Client: The target is the polyhydroxyalkanoic acid system protein from Acidobacteriota.

Target sequence: MRGATGTGPVVGLRRMSTLTIEVPTIKGMDDLRETLDAALHEEFPGGMLKWRWEGDVIELWGPGAKGRILREEGQLVGRADLGPPASLMRPVIEKKMTRVLQKVAV

Starting minibinder: NKKKKKLKKKFKKKYTKFEKDFKKLVKNKDKLSVEEVKAAEKEFTDRKKELMKLLEEIDDPEDEELQAALFHLFLLKDFFEILIEEAERNEQ

Structure prediction before any mutation:
């Protein structure tokens, strides 16, 4: 009956792919800021992926992609929701973001 | 303007077909031999060159649909590197 009250599960719900990458680090975000910017520019040149620092969090976005990078419990964490066309390229995006986070965490 | 609009229509038509073919490739990727993946890489790379030329002619960095296409095309080489590695592993 819950679907009959005008709000049921949405038929044909758009599939979003969730990506989470966790890399250990003892560094704080203040120590990582400049190297994170450089690593992101290296992996995603040409302005196709955009990001903005919001305090100690990087908000990131691109076509079909929204995400953030932040520090949690001794880790550098990247989280993203991917829709088309980014979701079609998930293996590439995961590989590139993993390289970014690993490079700066050392 | 009218020339830019005509170019965008041409681009969208070619890109829509490119995207449809790419989705089919992704769906069937686990069934492809190394040679088939490399052939697909060549085909999609040649089509990317045509699409990139149109994007340069249009030169509209604020058009979200064109930027989405550019993002996909930019990642294409890295995508096929991964796909070739996977196909090589499957043929062992």
């Amino acid at each position: 009956m819950r679907g009959a009250t005008g709000t049921g599960p949405v038929v044909g719900l758009r599939r979003m792919s969730t990506l989470t990458i966790e890399v250990p680090t003892i560094k704080g975000m203040d120590d990582l800021r400049e190297t994170l910017d450089a690593a992101l520019h290296e992996e995603f040149p040409g302005g196709m992926l955009k990001w903005r620092w919001e305090g100690d969090v990087i908000e990131l976005w691109g076509p079909g992609a929204k995400g953030r990078i932040l520090r949690e419990e001794g880790q550098l964490v990247g989280r993203a929701d991917l829709g088309p066309p980014a979701s079609l390229m998930r293996p590439v995006i995961e590989k590139k973001m993993t390289r970014v986070l690993q490079k700066v965490a050392v | 303007n009218k020339k830019k609009k005509k170019l965008k229509k041409k681009f969208k038509k070619k890109y829509t077909k490119f995207e449809k073919d790419f989705k089919k490739l992704v769906k069937n990727k686990d069934k492809l031999s190394v040679e088939e993946v490399k052939a697909a890489e060549k085909e999609f790379t040649d089509r990317k060159k045509e699409l990139m030329k149109l994007l340069e002619e249009i030169d509209d960095p604020e058009d979200e649909e064109l930027q989405a296409a550019l993002f996909h095309l930019f990642l294409l080489k890295d995508f096929f590197e991964i796909l070739i590695e996977e196909a090589e592993r499957n043929e062992q």

Consultant: All structures and binding outcomes here come from a prediction model rather than from measurement.

Client: What happens with L75F and D78A in the binder's third helix?

Consultant: The pair is predicted to be deleterious, so the starting design stays. Phe75 reaches the target's Phe44 but gives up the contacts Leu75 makes with Met89 and Ile93. Ala78 cannot keep Asp78's salt bridge to the target's Lys96. Either loss could be responsible.

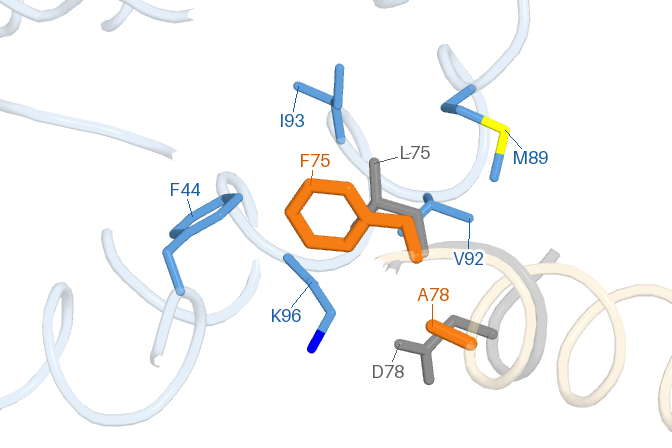
L75F and D78A near the target's Met89, Ile93 and Lys96, with old side chains gray, new ones orange and target residues blue. Throughout, dashed lines are the polar contacts of just the one model drawn; the text counts only contacts that most of the models share.

Client: And K23E in the first helix, with I82L in the third?

Consultant: Predicted binding is about the same, and neither is kept. Binder residue 23 rests against the target's Leu88 with either charge, while Leu82, like Ile82, meets Pro91, Val92 and Lys95. Both swaps seem to preserve the nonpolar packing.

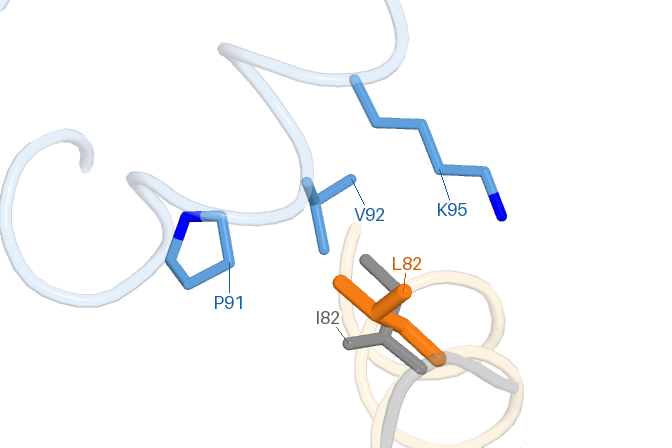
I82L beside the target's Pro91, Val92 and Lys95.

Client: How do A68L and L76A fare in the third helix?

Consultant: Predicted binding is far weaker, with no reliable placement on the target. The binder's Ala68 fits against the target's Pro63 and Pro85, where leucine may be too bulky. Leu76 only grazes the target's Met89, though shortening it could affect the binder's own packing.

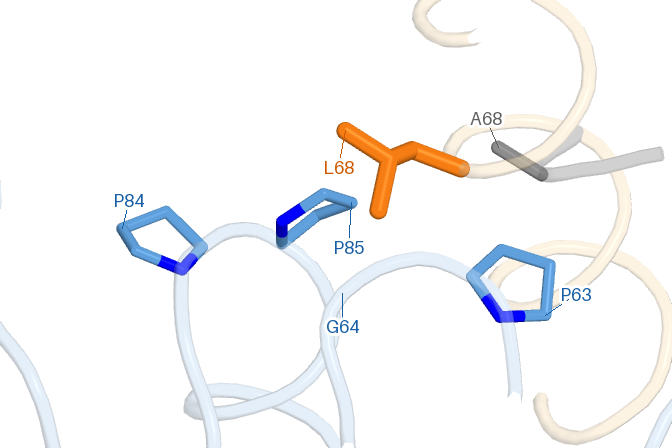
A68L beside the target's Pro63 and Pro85.

Client: What about F71L with L75F?

Consultant: This step is predicted to be strongly deleterious, leaving the binding position uncertain. The binder's Phe71, also in the third helix, spans the target's Met48, Pro63, Ala86 and Ile93. Leucine may underfill that hydrophobic patch, while a ring at 75 may fit poorly next door.

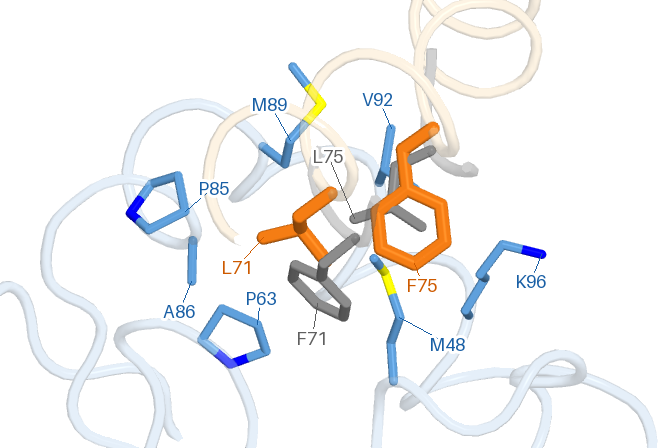
L75F and F71L near the target's Met48, Pro63, Met89 and Val92.

Client: Suppose L75N is paired with D78E?

Consultant: Predicted binding is weaker, so the starting design remains. Glu78 forms salt bridges with both Lys96 and Arg99 of the target, and the binder's Phe71 picks up Met89. But the polar Asn75 loses leucine's packing against Ile93 and Lys96, which plausibly outweighs those gains.

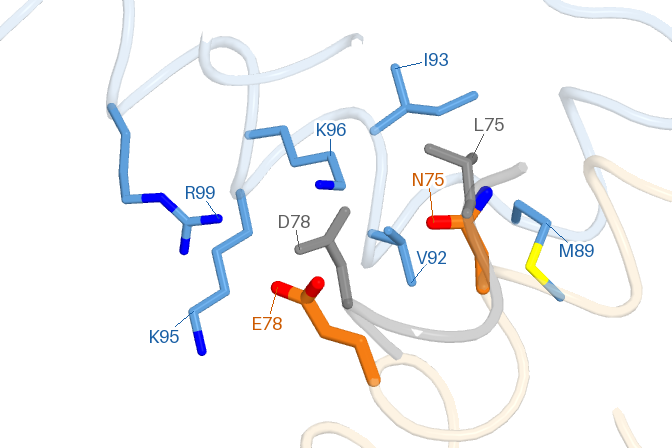
L75N and D78E near the target's Ile93, Lys96 and Arg99.

Client: What do A68V and F71L do together?

Consultant: They are predicted to be severely deleterious, and no convincing complex emerges. Branched valine may crowd the target prolines that Ala68 touches, while leucine lacks Phe71's broad face. Each earlier change at these positions also came with a second mutation, so the blame cannot be divided.

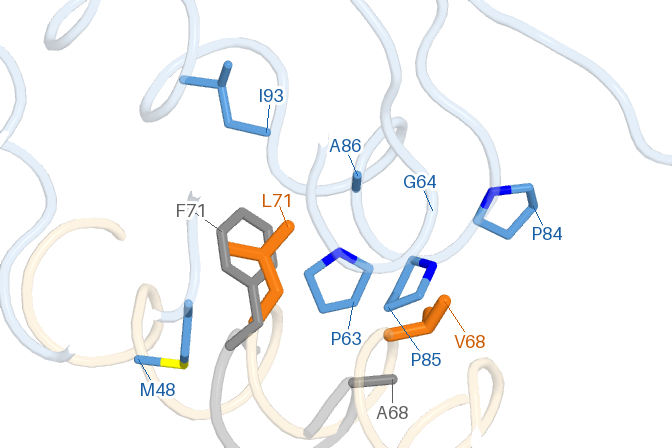
F71L and A68V near the target's Met48, Pro63 and Pro85.

Client: And H72Q with F79Y, both in the third helix?

Consultant: The pair is predicted to be beneficial and gives the best design so far. Gln72 keeps histidine's contact with the target's Met89. Tyr79 retains Met89 and Val92 and extends to Pro91, although the binder's Phe22 loses Met89. The longer aromatic side chain may help, but its effect is not isolated.

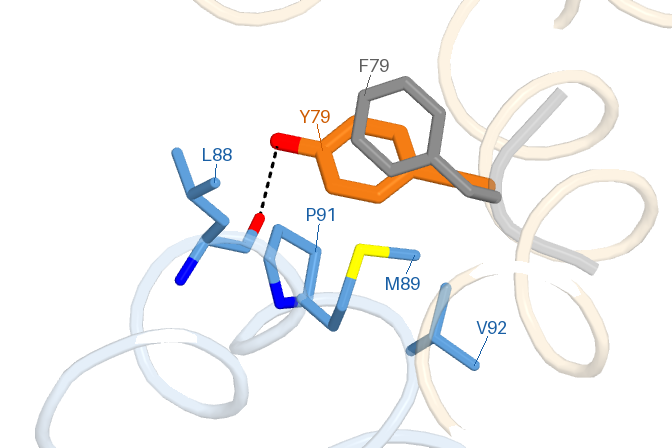
F79Y beside the target's Met89, Pro91 and Val92.

Client: From there, what comes of Q72Y and D78A?

Consultant: Predicted binding weakens, and both are dropped. Tyr72 adds the target's Pro85 and Leu88 to its Met89 contact, but the binder's Phe71 loses Ala86, and Ala78 again forfeits the Lys96 salt bridge. The extra aromatic packing apparently does not compensate.

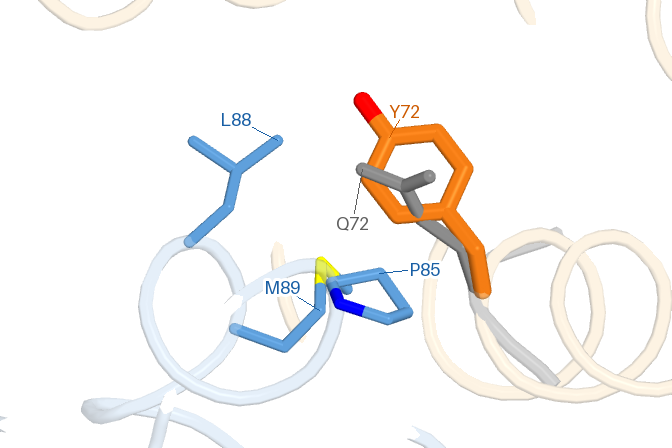
Q72Y beside the target's Pro85, Leu88 and Met89.

Client: How about L75R and L76M?

Consultant: Much weaker binding is predicted, without a dependable binding arrangement. The binder's Leu75 lies against the target's Met89, Val92 and Lys96, so arginine would bring a positive charge into a greasy patch beside a lysine. That seems likelier to matter than the change at 76, which only brushes Met89.

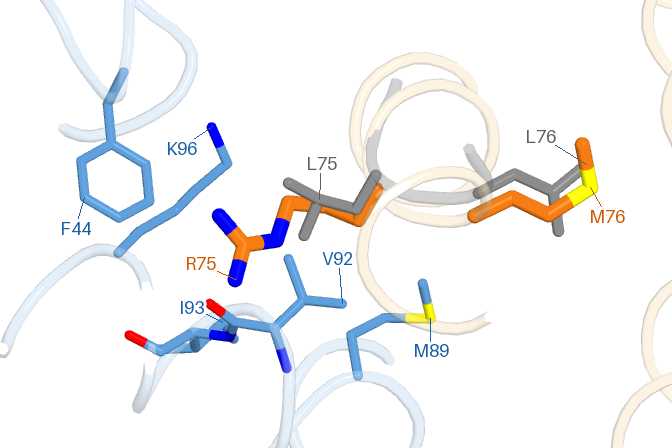
L75R and L76M laid onto the earlier design's pose, near the target's Met89, Val92 and Lys96.

Client: What follows from F74M and D78M?

Consultant: These are predicted to be highly deleterious, and the binder has no well-defined placement. Its Phe74, in the third helix, covers the target's Pro45 and Met48, which a flexible methionine may do less well. Met78 also removes the negative charge that pairs with the target's Lys96.

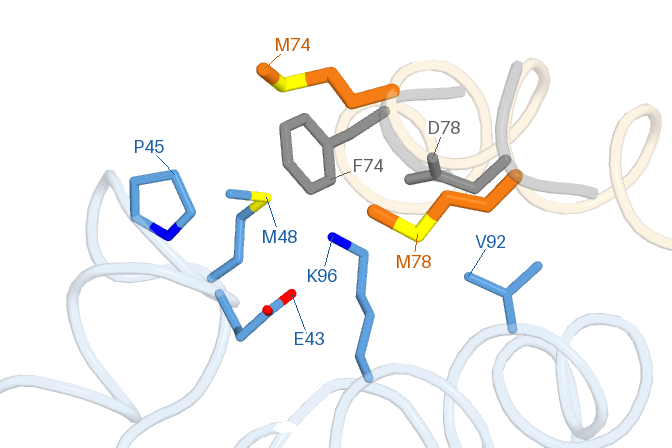
F74M and D78M laid onto the earlier design's pose, near the target's Pro45, Met48 and Lys96.

Client: And K4R in the first helix, with D46K in the second?

Consultant: This step is predicted to be neutral and is not carried forward. Neither binder position holds a lasting contact with the target before or after, which probably explains why even a charge reversal is tolerated.

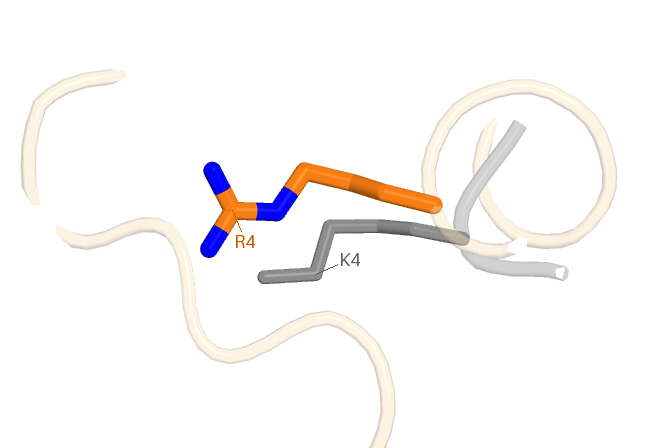
K4R, with no target residue close enough to be drawn.

Client: What about S33T, in a binder loop, with L75M?

Consultant: Predicted binding is stronger, making this the best design so far. Residue 33 makes no steady target contact. Met75 keeps the target's Met89 and Val92 and exchanges Lys96 for Phe44 and Ile93. The binder's Gln72 now packs against the target's Pro85 and hydrogen-bonds to its backbone. Methionine's flexible, nonpolar chain is the likelier cause, though it is not tested alone.

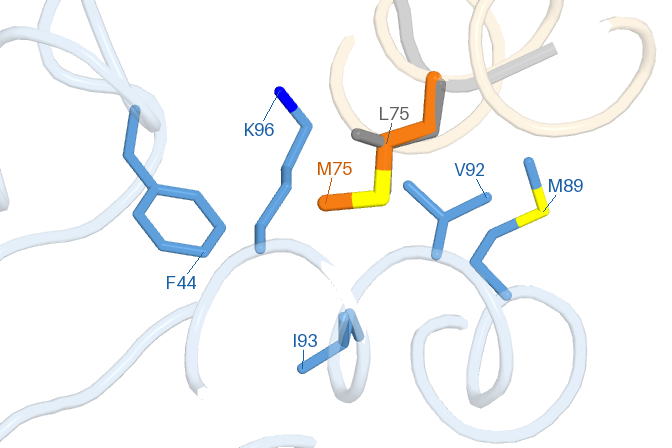
L75M among the target's Phe44, Met89, Val92 and Ile93.

Client: On that design, how do L76I and D78E turn out?

Consultant: They are predicted to be beneficial, and both join the best design so far. Ile76, like leucine, hardly meets the target's Met89. The longer Glu78 keeps the Lys96 salt bridge and adds Arg99, despite lying near the target's negatively charged Glu43. This suggests that asparagine was the liability in the earlier pairing of L75N with D78E.

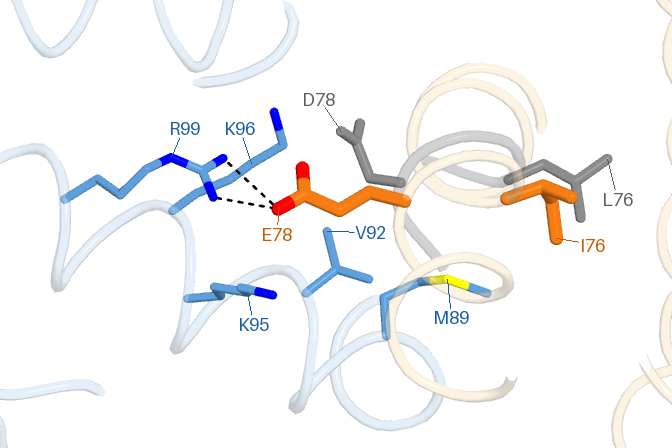
D78E and L76I near the target's Met89, Lys96 and Arg99.

Client: What is the effect of E78K with I82V?

Consultant: Predicted binding is far weaker, and the model cannot settle on a complex. Lys78 would face the target's Lys96 and Arg99, probably replacing attraction with repulsion. Val82 also offers less surface than isoleucine to the target's Pro91, Val92 and Lys95.

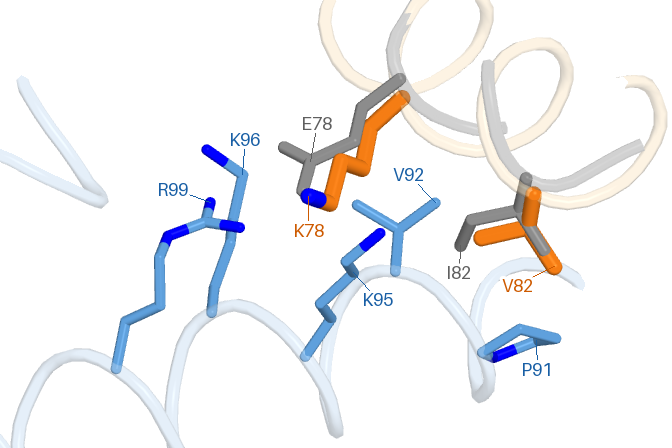
E78K and I82V laid onto the earlier design's pose, near the target's Val92, Lys96 and Arg99.

Client: And M75F with I76M?

Consultant: The pair is predicted to be strongly deleterious. Phe75 keeps the target's Phe44, Met89 and Val92 but trades Ile93 for Lys96, and Met76 loses even the faint Met89 contact. Elsewhere, the binder's Ala68 loses Pro63 and its Phe74 loses Lys96. A rigid ring may displace the helix, although these contacts do not fully explain so large a drop.

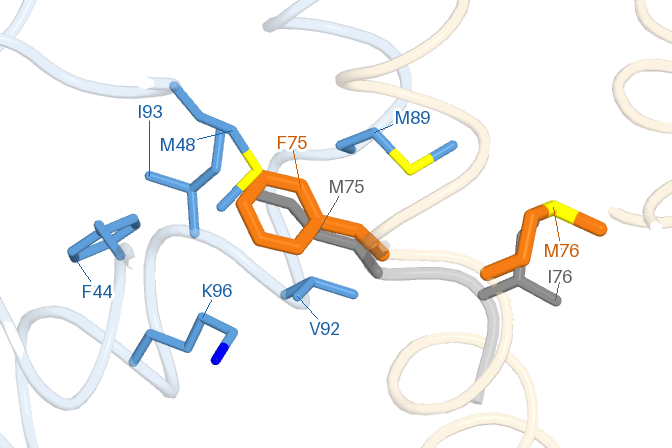
M75F and I76M near the target's Phe44, Met89, Ile93 and Lys96.

Client: What about E19K in the first helix, with A68G?

Consultant: Weaker binding is predicted, so neither is kept. Lys19 loses glutamate's light touch on the target's Leu88, and the binder's Phe22 loses Met89. Gly68 only skims the target's Pro63 and Pro85, whereas alanine packs against Pro63. Losing that methyl group may both loosen the fit and destabilize the helix.

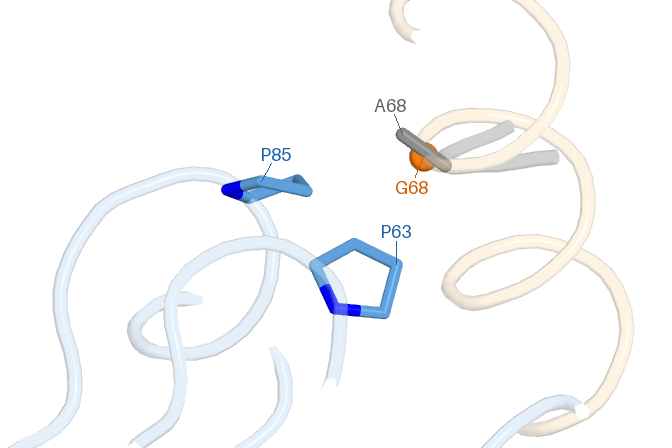
A68G beside the target's Pro63 and Pro85.

Client: Which design is best overall?

Consultant: The one carrying S33T, H72Q, L75M, L76I, D78E and F79Y. Its predicted binding is far stronger than the starting design's, and its interface is modelled with confidence.

Final sequence: NKKKKKLKKKFKKKYTKFEKDFKKLVKNKDKLTVEEVKAAEKEFTDRKKELMKLLEEIDDPEDEELQAALFQLFMIKEYFEILIEEAERNEQ

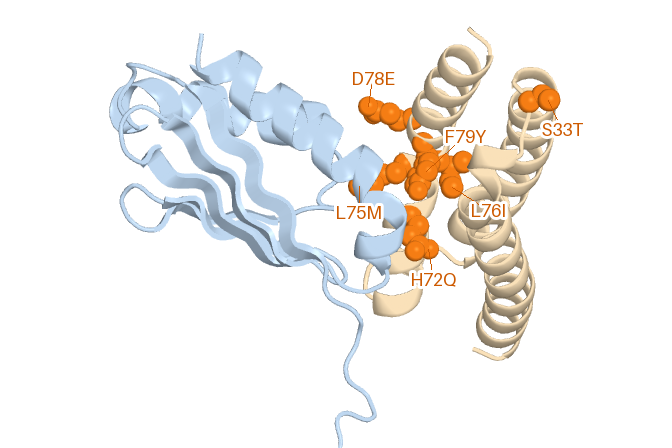
The final complex, with the target pale blue, the binder pale orange and side chains that differ from the start as orange spheres.

Client: So what does this target want from a binder?

Consultant: The predictions favor a helix with a hydrophobic face and charged partners along its edge. In the binder, that means Phe71 and Phe74 around the target's Met48, flexible Met75 against Phe44, Met89, Val92 and Ile93, and Tyr79 with isoleucine or leucine at 82 over Pro91 and Val92. Small Ala68 suits the target's Pro63, and polar Gln72 reaches its Pro85 backbone. The binder's Glu78 pairs with Lys96 and Arg99, and its Glu85 with Lys95, while Phe22 and Lys23 from the first helix cover the target's Leu88.

The predictions disfavor glycine or larger side chains at binder position 68, loss of the rings at 71 or 74, aromatic, polar or charged residues at 75, and loss of the negative charge at 78. Because every step combines two mutations, these preferences remain inferences.